Side-chain changes in a minibinder against a bacterial DNA polymerase

The target is a bacterial DNA-directed DNA polymerase, or possibly one domain of it. Its sequence is: MAGARGGGSRGGPSASDVLGRTTLVTGKEEFFSERTVRAVRDAVRGYDAEAEISDAAASELTPGSLGELAAPSLFTATRCVVVRGLEDLPEGSVTGLLDYVAAPADDVALVLVHGGGQKGSGVLTKLRKIRAVTEVKSTEIKSHEYPAFAVSEARSVGARLDQQAASFLVEAVGRNLRALSAAVHQLASDFPDEQLTEERVGQYFGGRAEASSFAVADASFSGRRLAALEELRWALDGGASAPGITAAFAAGARSVARFKAATARGGGRSDNDLARDVGVPPWKVRSVRDQARGWSQDGLVAAIRAVAQADADVKGAASDAAYTLERLVLTITELREAARR

The binder is a helical minibinder of 92 residues, which starts as: MSKKEKEKNKKEFEIFLRLQKRLIERIAMIVEISGNQELKDLLAEAEQSHKDFKAVEDADDSSELVKELEEENKRLIKKLKKILKKIAAELS

Computed backbone of the complex, before any changes:
């Protein structure tokens, strides 16, 4: 029953929800904010396929440019105007914006995006009182809410992901909304019309112990020391072997090194092209890119040496493997921190 | 049908009526500038459509009327854009 996007449209706003109104998007989670902006654009384009879509920085708004928001376009029936960085709206433009929002043009959908901090909060208070404003919050979710996010993502594409499979997927992929969303979409595509169980997800990711080992390495190369130590404890308690964990660190180091080499040649590369060059699944490319930003060449060489030493220590010497792996986590995260200085 | 559903449908219908009136005002402006006969015909069609939907704005169950009005607005927008493209092609 699923079409290209799943077995029927999941609810987004309709044209009547956004035209002649303002959608106020507030919060620190950019992934959710951009999803809302896309949904408003899609609603307007569903009503008028050739609707004008424009983007502006709030810092650049003037009383004159605000007048242009209301001005009719002779050659377009509808418009969607996205104003980003509302926290940076100049004081001189506040009154004009509020006046427009209170009496908006019927054929314009206005989207205001605020990053969720204290800056510009007085304007938010005033906007919330206006009848033509609908607020959509983009708040960061808590660590324990990520499985529910994965379940919701699956539902949005017509797939069924049970709760234990979702928890496993979050453990395997990590707490990154974009990466998790991409993984869910890939699973749904690869196993259409099937309930995605822990067993199915495990087959796709090579089992829970392997996934846990990659989670330790992933957190370490991302510089997340406390998270990496917590993941290490979980991996060891769940039966991951010490040599399996050092193997995951070696794979992580290779992925970062290959990414740096692939991007050193210049030119834009698609995520699919980079995934092939780096040797990771496409959904991992963004996290590897983020990891690579924090690593110098010298730091990475030192990290590779540390991984090789830890591997030797856990395989050959009579040593405390848990202690060895804990020291490895500390060394890798310190090397990343030192590289950023 | 619940009282809440009827109120939502009435609000949606009113929104699409206003959008249609805005579209009519735009067509009328272009007609005044251009004098184009196809646009004059479209204007008359849109004005009649608006009159017809306005006459039933207080219907008890407007859920199908909302869908019909939205589709009518989309149809009028497509016709307007087709005519404008034809005019632009003739000027080149």

The site consists mostly of loops. It includes the target's helical residues S16 and Y47, a loop running from P72 to A77, and the acidic pairs D48/E50 and D106/D107. The binder faces it with helices 1 and 3. All structures and binding outcomes here are computed predictions, not experimental measurements. Each mutant is made from the best design so far, the incumbent, and compared with it.

The first mutant, I77V, weakens predicted affinity for the target. The binder's I77, on helix 3, rests against target Y47 and A77, whereas the valine mutant has no reliably modelled position on the target. Valine is one carbon smaller and may fill this space less well.

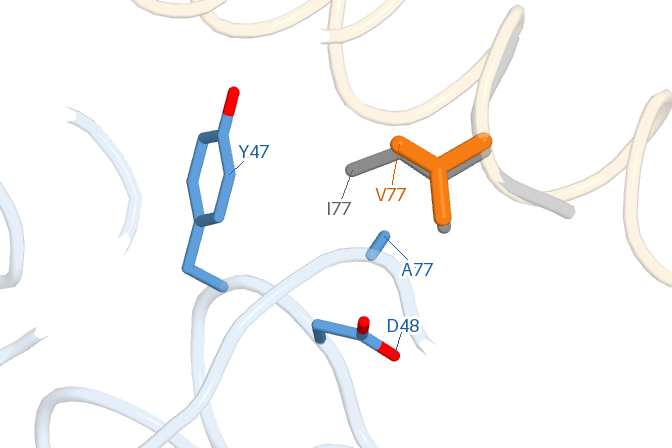
I77V beside target Y47, D48 and A77, with the old side chain gray, the new one orange and target residues blue. Dashes in these pictures mark polar contacts in a single prediction; the text goes by what most predictions agree on, which may be fewer bonds.

Against the target, the N73W mutant is predicted to perform far worse than the incumbent. The binder's N73, on helix 3, lies against target Y47 and hydrogen-bonds to it. With tryptophan no convincing complex emerges, perhaps because the large ring cannot reproduce that compact polar contact.

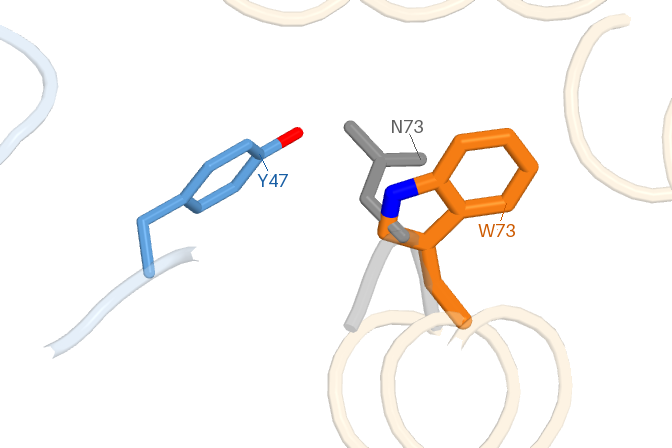
N73W laid onto the incumbent's pose, beside target Y47.

With E70L, modelled binding suffers badly. The binder's E70, on helix 3, also touches target Y47, and the mutant cannot be placed with confidence. Leucine might seem a natural partner for an aromatic ring, so the result suggests that glutamate's charge or shape matters here.

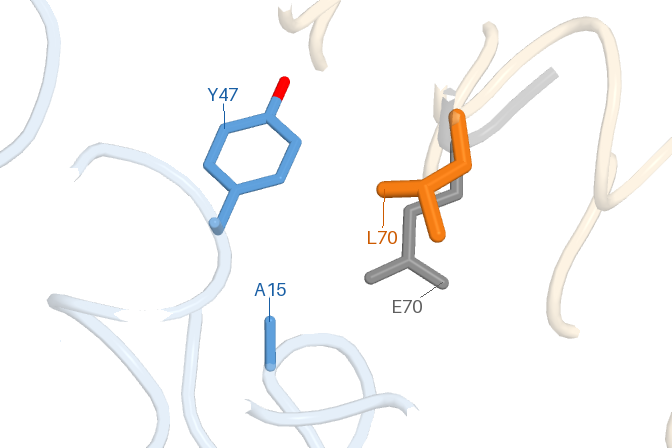
E70L with target A15 and Y47.

For the R22Y mutant, predicted affinity falls steeply. The binder's R22, on helix 1, lies against target D107 and forms a salt bridge with it. Tyrosine has no positive charge to offer, which may be why the mutant finds no dependable docking position.

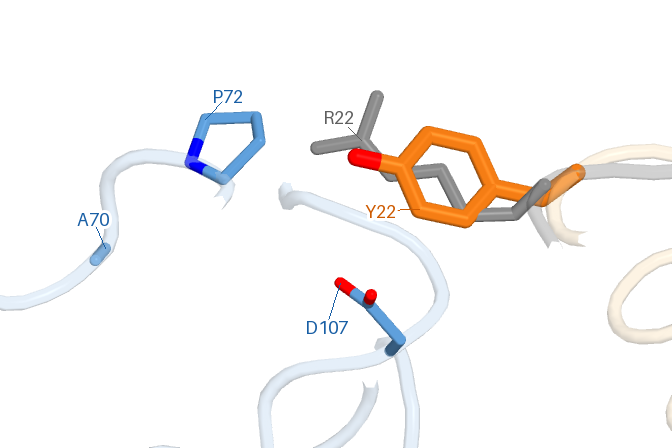
R22Y with target A70, P72 and D107.

Should R22L be made, recognition of the target is expected to deteriorate sharply. Leucine cannot form the salt bridge to target D107 either, and the complex is again uncertain. Both an aromatic and an aliphatic replacement fall short, pointing to a need for arginine's charge and reach.

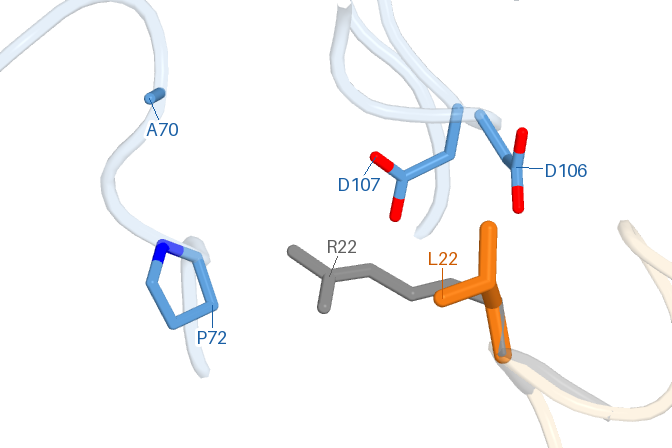
R22L laid onto the incumbent's pose, near target P72, D106 and D107.

Here is what R26E does to this binder: it greatly lowers predicted affinity. The binder's R26, on helix 1, hydrogen-bonds to the backbone of target S73 and A77, touches A77 and pairs with D107. Glutamate cannot donate those hydrogen bonds and probably repels the aspartate. No trustworthy arrangement is found.

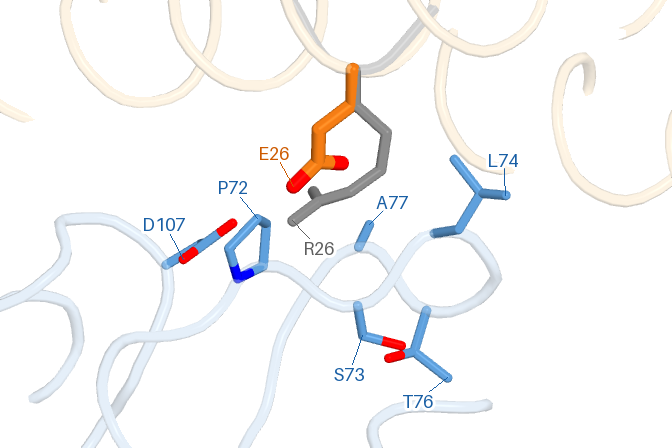
R26E laid onto the incumbent's pose, near target S73, A77 and D107.

The change K74E weakens computed affinity severely. The binder's K74, on helix 3, leans on target Y47 and hydrogen-bonds to the backbone of G46. The mutant's placement is uncertain, plausibly because it loses that donor and adds negative charge facing an acidic site.

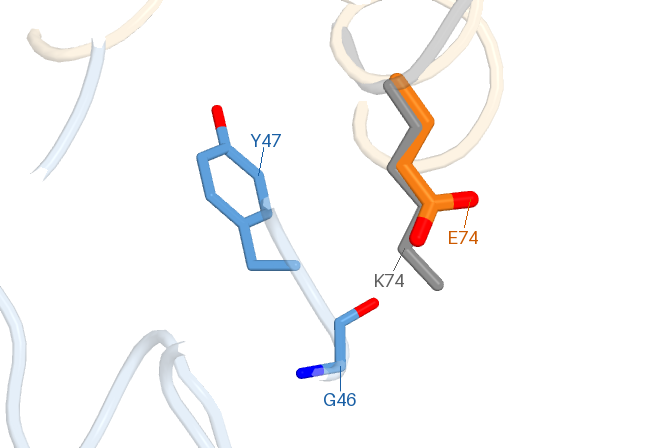
K74E laid onto the incumbent's pose, beside target G46 and Y47.

The F16L mutant is predicted to perform worse than the incumbent. The binder's F16, on helix 1, covers target S16 and Y47. Leucine stays hydrophobic but gives no clear binding mode, suggesting that the broad, flat ring fits this surface better.

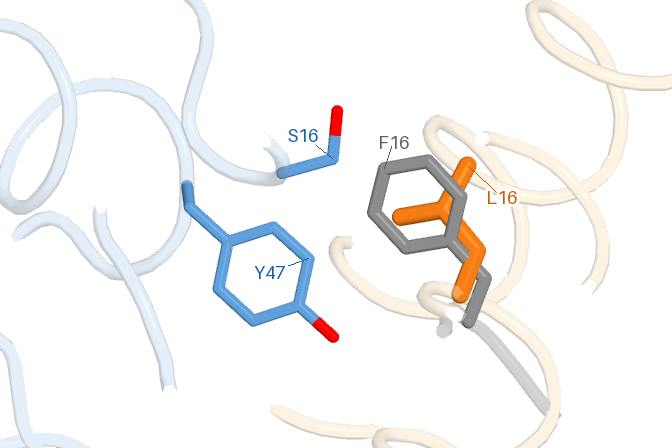
F16L with target S16 and Y47.

As for I77A, modelled binding suffers heavily. Alanine removes most of the side chain that meets target Y47 and A77, and no reliable complex results. The order of isoleucine, then valine, then alanine suggests that hydrophobic volume counts at this position.

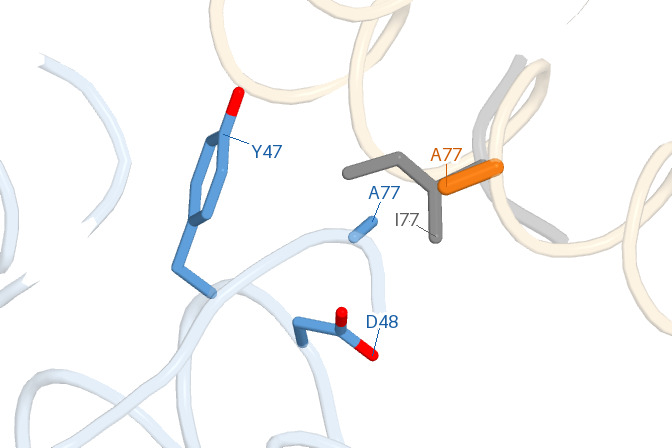
I77A with target Y47, D48 and A77.

For the E70P mutant, predicted affinity falls relative to the incumbent. The glutamate that touches target Y47 is gone, and the docking is doubtful. Proline can strain a helix, but leucine fares worse still, so losing glutamate is the likelier common cause.

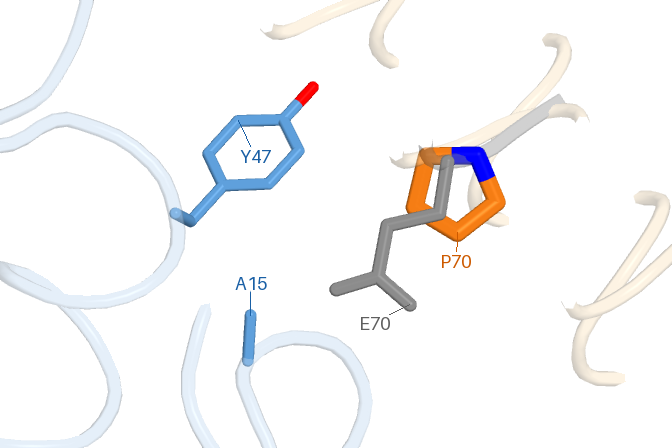
E70P laid onto the incumbent's pose, near target A15 and Y47.

Should N73R be made, recognition is expected to deteriorate. Asparagine's hydrogen bond to target Y47 gives way to an interface that cannot be modelled with confidence. Like tryptophan, arginine may be too large here, however acidic the wider site is.

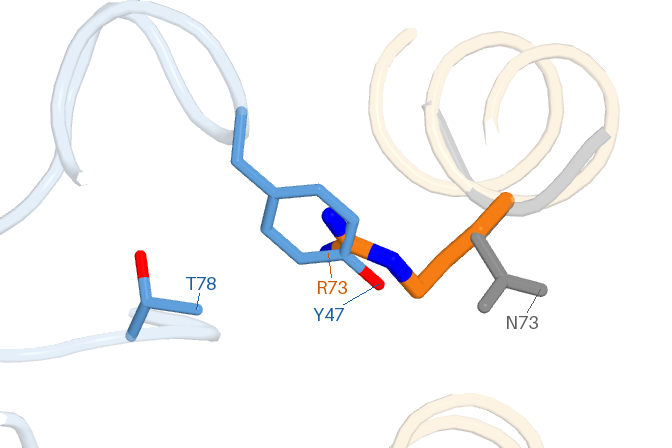
N73R laid onto the incumbent's pose, near target Y47 and T78.

Here is what I15Q does: it keeps predicted affinity about the same. The binder's I15, on helix 1, touches target S16. Glutamine preserves that contact and adds a hydrogen bond to the backbone of target L19, whose benefit may be offset by the cost of shedding water. The starting design remains the incumbent.

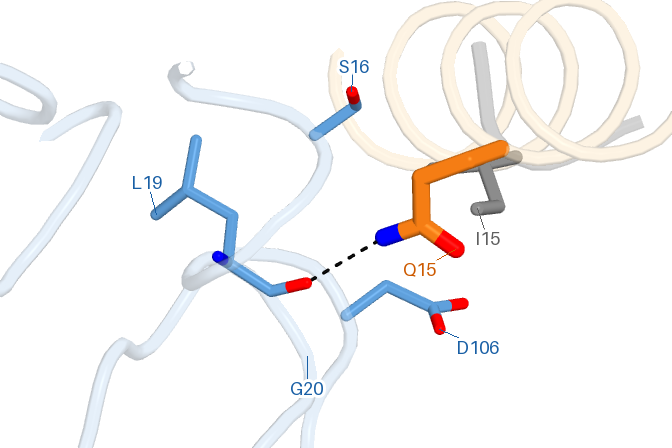
I15Q with target S16, L19, G20 and D106.

The change S34T improves predicted affinity. Neither serine nor threonine at this helix 1 position makes a persistent contact with the target, so the contacts do not explain the gain. This mutant becomes the incumbent.

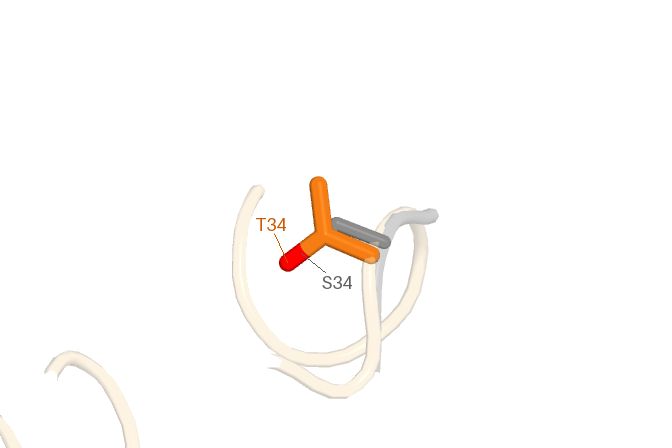
S34T, with no target residue close enough to be drawn.

Against the target, the I30A mutant is predicted to perform better than the incumbent. The binder's I30, on helix 1, presses against target L74, which alanine only grazes. Meanwhile the binder's L84 gains contact with target F75, so the smaller side chain may let this loop settle against helix 3. I30A is carried forward with S34T.

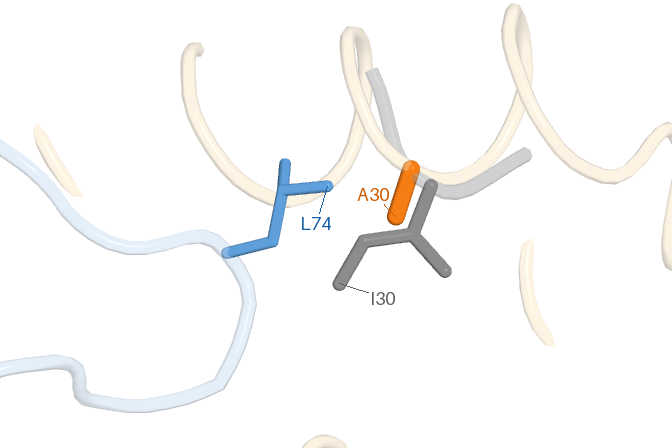
I30A with target L74.

With L80Y, modelled binding improves. The binder's L80, on helix 3, has no lasting target contact, whereas tyrosine hydrogen-bonds to the backbone of target L74. Its longer reach and hydroxyl group probably account for the gain, although the binder's R22 also leaves target D107 for a salt bridge with D106. L80Y joins the incumbent.

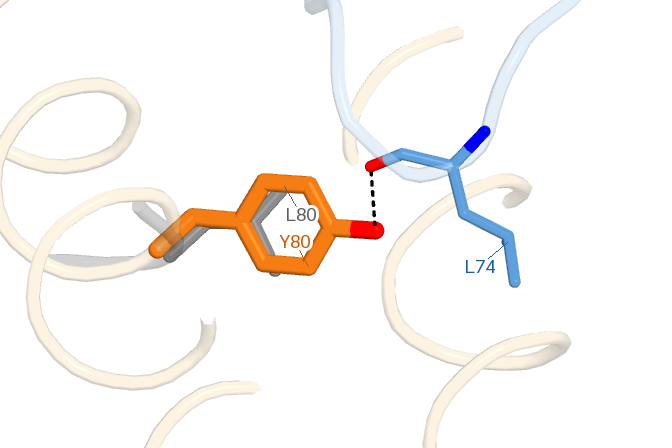
L80Y with target L74.

For the R26L mutant, predicted affinity falls far below the incumbent's. The binder's R26 now lies along target P72, T76 and A77, hydrogen-bonds to the backbone of S73 and T76, and pairs with D107. Leucine yields no credible complex. It brings no repelling charge, which suggests that losing arginine's own interactions is damaging enough.

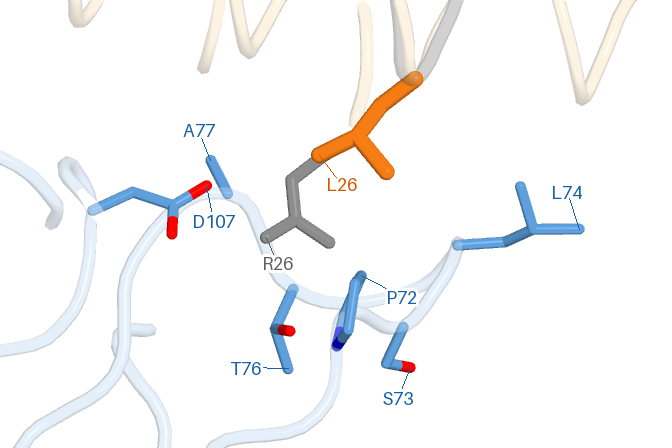
R26L laid onto the incumbent's pose, near target P72, S73, T76, A77 and D107.

Should N73Q be made, recognition is expected to deteriorate greatly. Glutamine keeps both asparagine's hydrogen bond and its packing with target Y47, but the binder's E70 loses contact with that ring. The extra carbon may disturb the local fit, consistent with the other enlargements here, though the contacts hardly explain so large a loss.

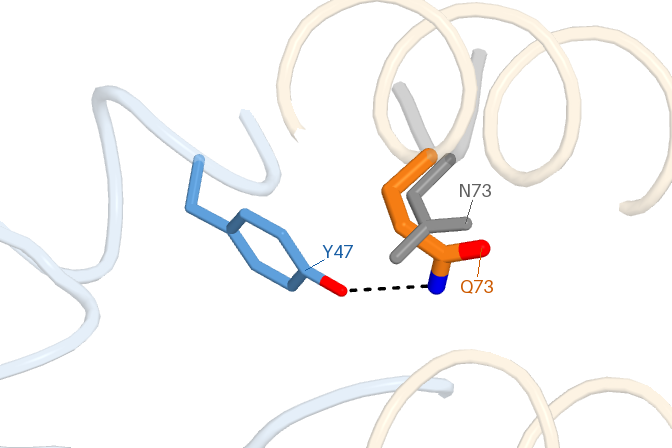
N73Q with target Y47.

The best design overall carries S34T, I30A and L80Y. It ranks far above the start in predicted binding, and its interface is modelled with confidence. Its sequence is: MSKKEKEKNKKEFEIFLRLQKRLIERIAMAVEITGNQELKDLLAEAEQSHKDFKAVEDADDSSELVKELEEENKRLIKKYKKILKKIAAELS

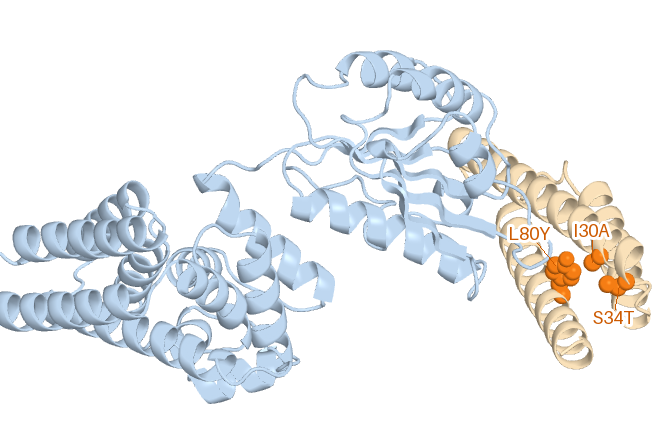
The whole final complex, with the target pale blue, the binder pale orange and the side chains that differ from the start as orange spheres.

The predictions favor a binder that closely surrounds target Y47. That means an aromatic ring at binder position 16, glutamate at 70, the short amide of asparagine at 73, lysine at 74 and the full bulk of isoleucine at 77. They also favor positive side chains opposite the target's acids, notably the binder's R22 and R26 near D106 and D107. The binder's R18, K81 and K85 form salt bridges too, although no mutant tests them.

Along the target loop from P72 to A77, the preferred binder offers hydrogen bonds to the backbone from R26 and Y80, with a small residue at 30 and with L84 against target F75. Threonine is favored at binder position 34 for reasons that remain unclear, and position 15 accepts isoleucine or glutamine. The predictions argue against replacing the arginines at 22 and 26, reversing the charge at 74, enlarging 73, shrinking 16 or 77, and putting leucine or proline at 70.